# Fitting a minibinder to a Halobaculum winged helix protein

A tryptophan stood at one edge of this binding site, a broad aromatic ring beside a stretch of small hydrophobic side chains bordered by acidic ones. The target was a winged helix-turn-helix domain-containing protein from an unclassified Halobaculum, and the binder had 81 residues.

Target sequence: MPETTQNRWEEEDMKRQRLSEPSGWLHLTSNDHAQLLVDALIDGYPDSFNKTELADFAGVSRDTVYDHIELLEELDVAEDVNRGKQTRYRFDPDSDVSDAILAVDAAVQSAQEMDENC

Starting binder: SVIERVIGGLEKLLGLLPDDAPDEIVDLLSSAIESLREMAEDGDEDIRQVAYIARPALMAALYYLGEYRMRRRRRRRRRRS

Structure prediction before any mutation:
């Protein structure tokens, strides 16, 4: 029983290094913040959101929206809708990246319906 | 079919990557596409396996592509030459 607090921290650090160092992308996908924003934008389409509304609808903090919305705009997944003073965001259904997301989302949705308690 | 639609989406994303994309991202997408093609040829319609294969490749590629575009734009603005 050689488990100690330091030993547990070292094991978690090595696991995180393995998962994150050569594959920062894996770290991001395990965090799911961008996925939550994408799901919210798709669910709300054709409605638009300001940052506060999007955060509430997606179930994340406003800082999370601010940190990730620029990425989604660069990918043409989210589009700015300039209405009045504040920028509002809406899912962009016309981009090639959005097509890829929607295709995978359909497969994930079907898998979730099948895998309820395994 | 769902599998063919997923393959098409991943192929679109692979084509959006810059020519210099790191081998690990290109390989991740290409391997996912090939695995899905084998499933389709075998008549394997395990949608759970489709999602398991496709989602990590999709998300990794999306984050890479978005970060690539942002870094390129930032480097251009900070260039001193």
């Amino acid at each position: 029983m050689p488990e100690t607090t330091q030993n547990r921290w070292e094991e978690e650090d090595m696991k995180r290094q393995r998962l994150s160092e050569p594959s920062g992308w894996l770290h991001l996908t395990s965090n799911d913040h961008a996925q939550l924003l994408v799901d919210a934008l798709i669910d709300g389409y054709p409605d638009s959101f300001n940052k506060t509304e999007l955060a509430d609808f997606a179930g994340v903090s406003r800082d999370t929206v601010y940190d990730h919305i620029e990425l989604l705009e660069e990918l043409d997944v989210a589009e700015d809708v300039n209405r009045g003073k504040q920028t509002r965001y809406r899912f962009d259904p016309d981009s090639d990246v959005s097509d890829a997301i929607l295709a995978v989302d359909a497969a994930v949705q079907s898998a979730q319906e099948m895998d309820e308690n395994c | 079919s769902v599998i063919e639609r997923v393959i098409g989406g991943l192929e679109k994303l692979l084509g959006l990557l810059p020519d210099d994309a790191p081998d690990e991202i290109v390989d991740l997408l290409s391997s996912a596409i090939e695995s899905l093609r084998e499933m389709a040829e075998d008549g394997d319609e395990d949608i759970r396996q489709v999602a398991y294969i496709a989602r990590p490749a999709l998300m990794a590629a999306l984050y890479y592509l978005g970060e690539y575009r942002m870094r390129r734009r930032r480097r251009r603005r900070r260039r001193r030459s």

Every structure and binding outcome here was computed, and none was measured in a laboratory.

The tryptophan was the target's Trp25. The binder's third helix supplied most of the interface, running from the target's Ala111 past Val104 and Leu75 to Glu70 and Glu74, while its first helix met Asp96, Asp99 and Ala103. Each mutant was built on, and compared with, the best design so far: the working design.

## Along the third helix

I47P and L62I on the binder: predicted binding went far up from the start. Ile47 had rested against the target's Ala107, Ser110 and Ala111. Proline gave up Ala107, which the binder's Ala51 picked up, and reached Met114. Ile62 kept leucine's contacts with the target's Leu75 and Val97 but lost Ile101. Proline's compact ring may suit that shallow surface, though neither substitution was tested alone. Both entered the working design.

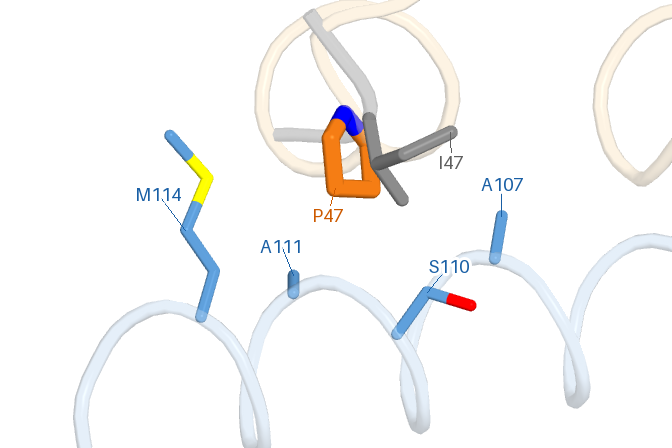
I47P beside the target's Ala107, Ser110, Ala111 and Met114, with the old side chain gray, the new one orange and target residues blue. In every panel, a dashed line is a polar contact in that particular model; the text counts only contacts that most of the models share.

For R5L with M70K, the model expected binding to hold about level. Leu5 only grazed the target's Ala103, where arginine had rested. Met70 had lain against the target's Glu70, Leu71 and Glu74, whereas lysine merely brushed the glutamates, forming no salt bridge despite its charge. Neither was kept.

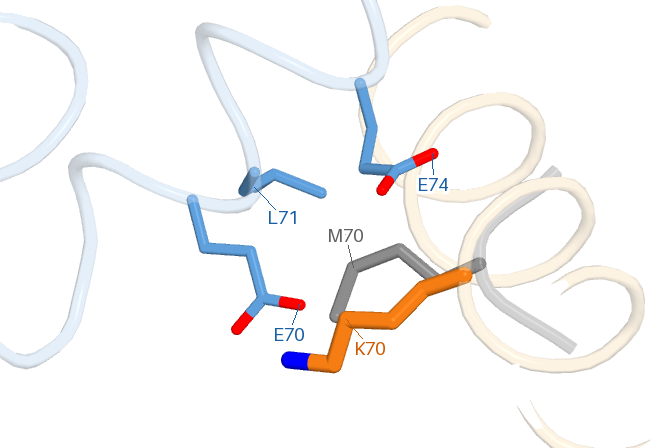
M70K with the target's Glu70, Leu71 and Glu74.

When the binder took on Y63L, its predicted engagement was roughly preserved. Tyrosine had touched the target's Thr29, Ala34 and Leu71, while leucine met Asn31 instead. The aromatic ring seemed dispensable, but the working design stayed as it was.

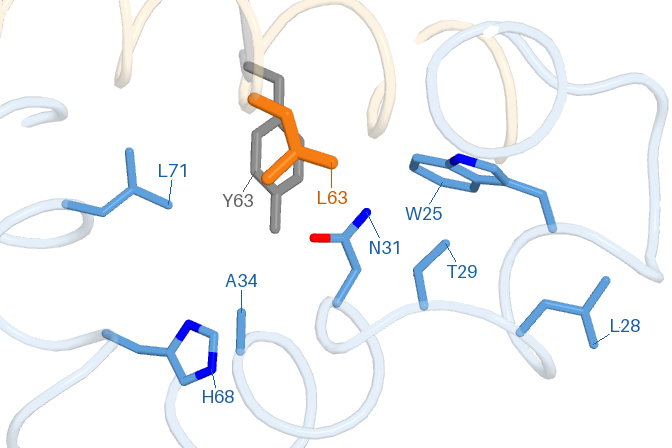
Y63L among target residues including Trp25, Thr29, Asn31, Ala34 and Leu71.

Making R69M sent predicted binding far down. Arginine had hydrogen-bonded to the backbone of the target's Glu74 and formed a salt bridge with Asp76. Methionine still leaned on Glu74 but could make neither polar interaction, which may explain the cost in this version of the binder. It was dropped.

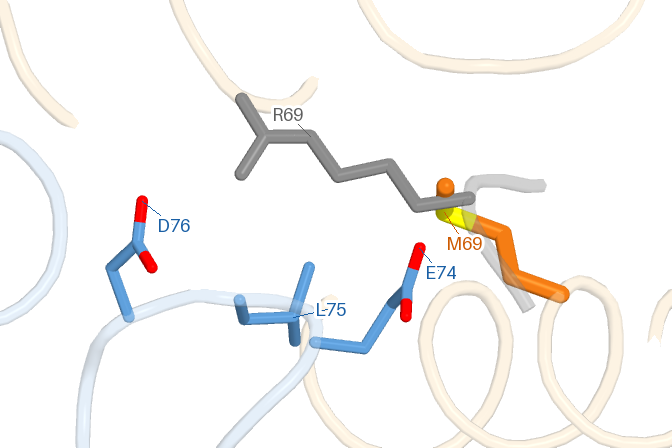
R69M with the target's Glu74, Leu75 and Asp76.

Once the binder acquired R48W and G66F, the modelled complex was much less stable. Trp48 retained arginine's contact with the target's Ala111 but lost its salt bridge to Asp115. Phe66 pressed on the target's Leu71, where glycine had hardly touched. The binder shifted and shed contacts with Ala103 and Met114. Either large ring could have displaced it, and both were discarded.

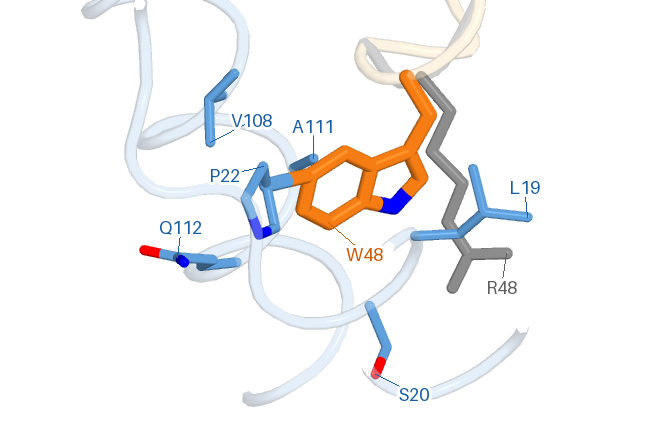
R48W near the target's Pro22, Val108, Ala111 and Gln112, with the old binder laid onto the new pose.

The A54W and E67L mutant's predicted grip was far looser, and it too was set aside. The binder's Ala54 had just skimmed the target's Val104, and its Glu67 had skimmed Leu71. The mutant could not be placed reliably, so its contacts were unknown. Tryptophan may have been too bulky opposite Val104, but the leucine could also have contributed.

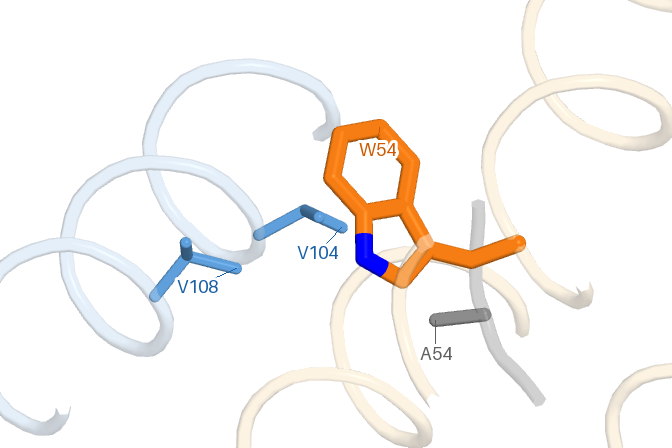
A54W with the target's Val104 and Val108.

## The first helix and the acidic borders

V6T and R73Q on the binder: predicted binding was essentially flat. Valine had nestled against the target's Ala103 and Val104, which the more polar threonine touched only lightly. Gln73 replaced arginine's salt bridge to the target's Glu74 with a hydrogen bond, perhaps an adequate stand-in. The pair was not adopted.

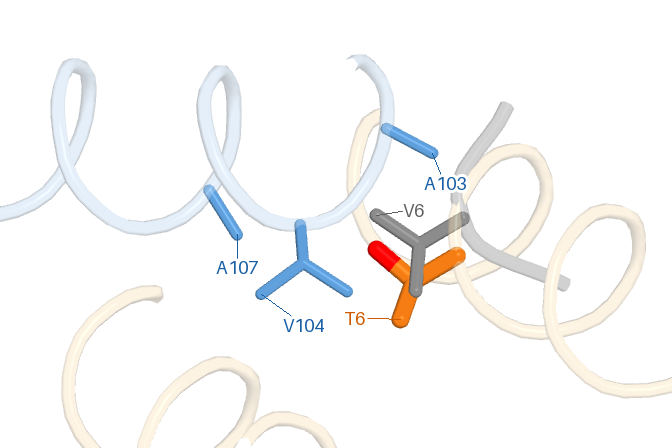
V6T with the target's Ala103, Val104 and Ala107.

For K12I, the model expected binding to stay about the same. Isoleucine maintained lysine's contact with the target's Asp96 but gave up the salt bridge to Asp99, suggesting that this charge pair contributed little overall. Lys12 stayed.

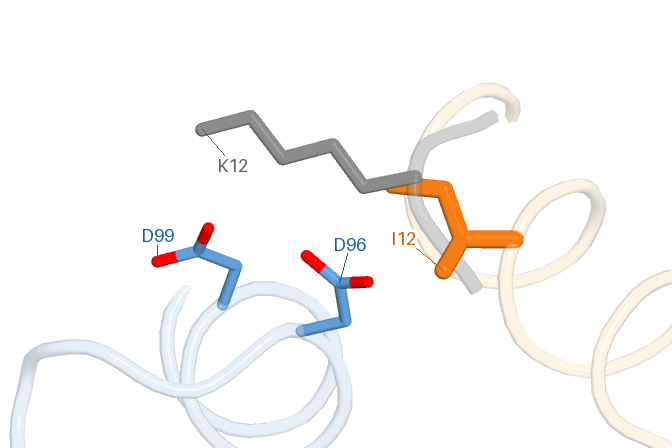
K12I with the target's Asp96 and Asp99.

With R69P, the binder's predicted engagement was severely impaired. Arginine's links to the target's Glu74 and Asp76 were no longer possible, and no dependable pose emerged. Proline inside a helix also removes a backbone hydrogen bond, so it may have distorted the binder. Arg69 remained.

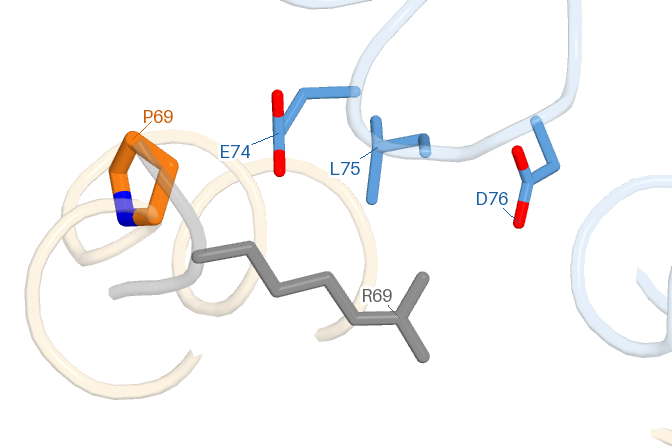
R69P near the target's Glu74, Leu75 and Asp76, with the mutant laid onto the earlier design's pose.

## Around Gln35 and Leu71

Making M59W raised predicted binding. Methionine had only brushed the target's Thr29 and Gln35, whereas tryptophan settled against Ala34, Gln35 and Val38. Its broad ring probably covered surface that the slimmer chain had left open. The gain came even though the binder's Arg48 lost its salt bridge to Asp115 and Ile62 drew away from Leu75. Trp59 joined the working design.

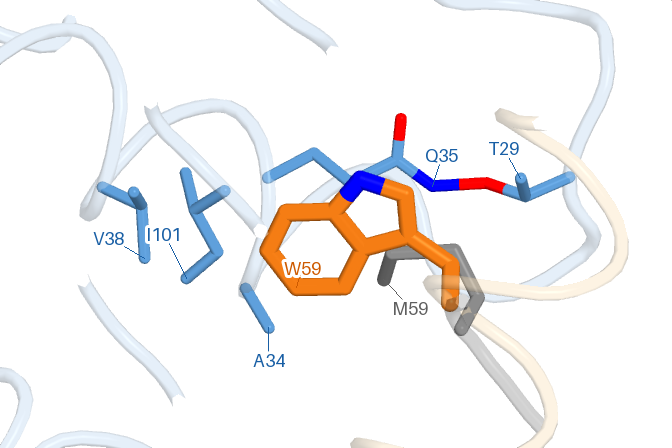
M59W with the target's Thr29, Ala34, Gln35, Val38 and Ile101.

When the binder acquired R55F, the modelled complex was about as stable as before. Arginine's hydrogen bond to the target's Gln35 gave way to phenylalanine's contacts with Thr29, Gln35 and Val104. This looked like an even trade of polar bonding for packing, and Arg55 was retained.

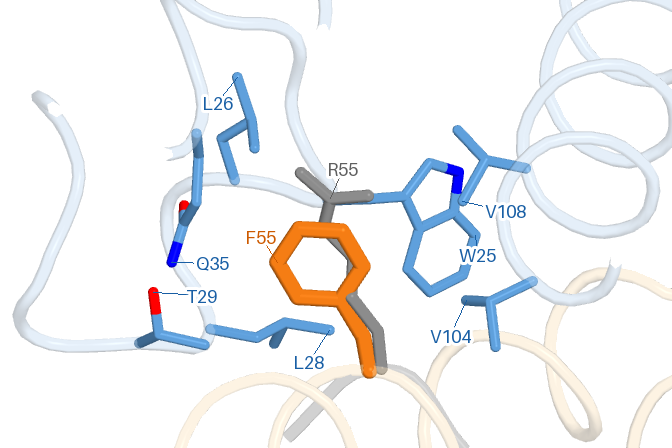
R55F among target residues including Trp25, Thr29, Gln35 and Val104.

The R69M and M70I mutant's predicted grip was neither clearly tighter nor looser. Met69 again lost the hydrogen bond to the target's Glu74 backbone, while Ile70 matched methionine's contacts with Glu70, Leu71 and Glu74. Why was R69M tolerated now? Arg69 no longer bridged to Asp76 in this working design, so perhaps there was less to lose, although Ile70 might have compensated. Neither was carried forward.

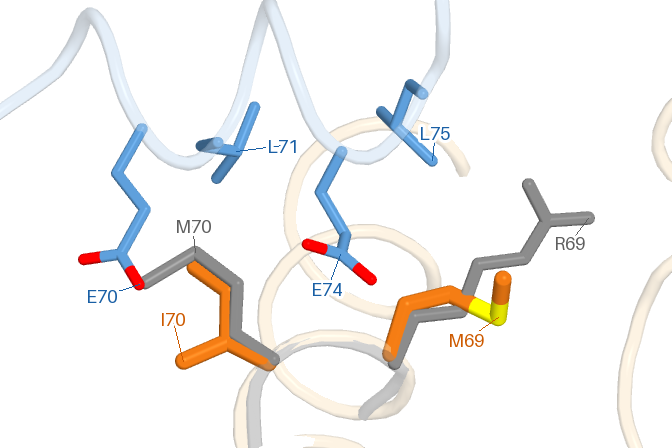
R69M and M70I with the target's Glu70, Leu71, Glu74 and Leu75, the old binder laid onto the new pose.

## From the Asn31 loop to the edges of the site

A54G and Y63N on the binder: predicted binding went up. Glycine loosened alanine's contact with the target's Val104. Tyr63 had leaned on the target's Leu71, whereas asparagine hydrogen-bonded to the backbone of Thr29 and Asn31. The binder shifted, and its Arg5 took over the salt bridge to Asp99 from Lys12. A short amide suits exposed backbone, and glycine may have allowed the repositioning, but their effects could not be separated. Both went into the working design.

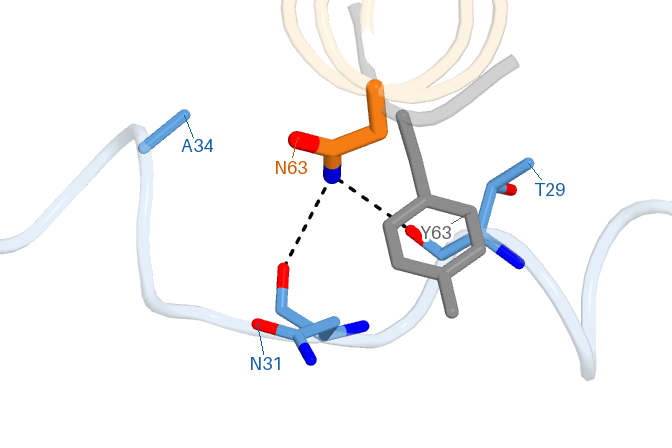
Y63N with the target's Thr29, Asn31 and Ala34, the old binder laid onto the new pose.

For E24M with R48N, the model expected binding to fall. The binder's Glu24 had lain against the target's Ser23 and Trp25, but methionine found no lasting partner. Asn48 only grazed the target's Ala111, Met114 and Asp115, where the longer arginine had rested on Ala111. The pose moved and the binder's Arg5 lost Asp99. Either substitution might have been responsible, and neither was kept.

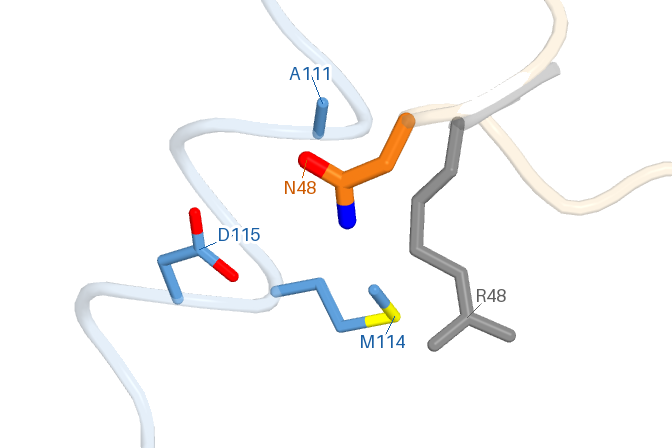
R48N with the target's Ala111, Met114 and Asp115.

With R69L, the binder's predicted engagement was largely preserved. In this pose arginine formed salt bridges with the target's Glu70 and Glu74 and also touched Leu71 and Glu74. Leucine kept only Leu71, so those bridges apparently mattered little here. The working design was unchanged.

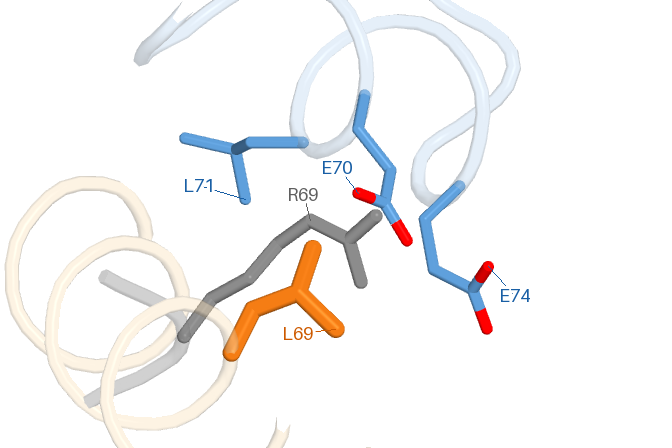
R69L with the target's Glu70, Leu71 and Glu74.

Making Y52A and I62N sent predicted binding far down, leaving no trustworthy pose. The binder's Tyr52 had made no consistent target contact, while Ile62 had sat against the target's Leu75. A polar amide would plausibly fit that greasy patch poorly, though losing the tyrosine might have affected the binder's own fold. The pair was rejected.

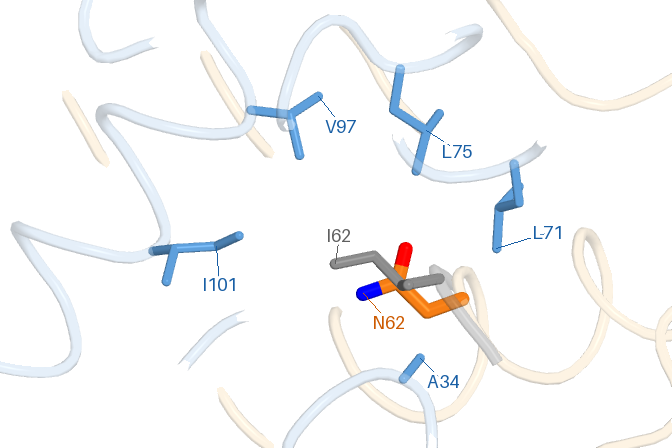
I62N near the target's Leu71, Leu75, Val97 and Ile101, with the mutant laid onto the earlier design's pose.

## What this target wants

The best design overall carried I47P, A54G, M59W, L62I and Y63N. It was predicted to bind far better than the start, with a confidently modelled interface.

Final binder: SVIERVIGGLEKLLGLLPDDAPDEIVDLLSSAIESLREMAEDGDEDPRQVAYIGRPALWAAINYLGEYRMRRRRRRRRRRS

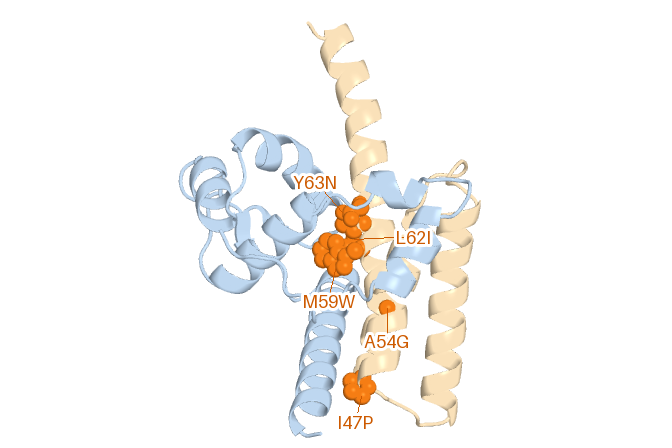
The whole final complex, with the target pale blue, the binder pale orange and side chains that differ from the start as orange spheres.

The predictions favored a mostly hydrophobic third helix with side chains sized to the surface. The binder's Pro47 and Ala51 lay along the target's Ala107 to Met114 stretch, Leu58 met Ala100, Ile101 and Val104, and Ile62 met Leu75. The clearest single gain was tryptophan at binder position 59, against the target's Ala34, Gln35 and Val38. As a pair, glycine at 54 and a backbone-bonding asparagine at 63 were also favored. The target's Trp25 was covered by the binder's Glu24, Ile25, Leu28 and Ala60.

Charge looked more negotiable, since binder positions 12, 55 and 73 gave it up with little predicted change. Arginine remained the safest choice at 69, where the cost of replacement depended on the design and the substitute.

The predictions argued against proline at 69. They also cautioned against large rings at 48, 54 or 66, a polar residue at 62, and replacing Glu24 and Arg48 together, although each of those warnings came from a double mutant.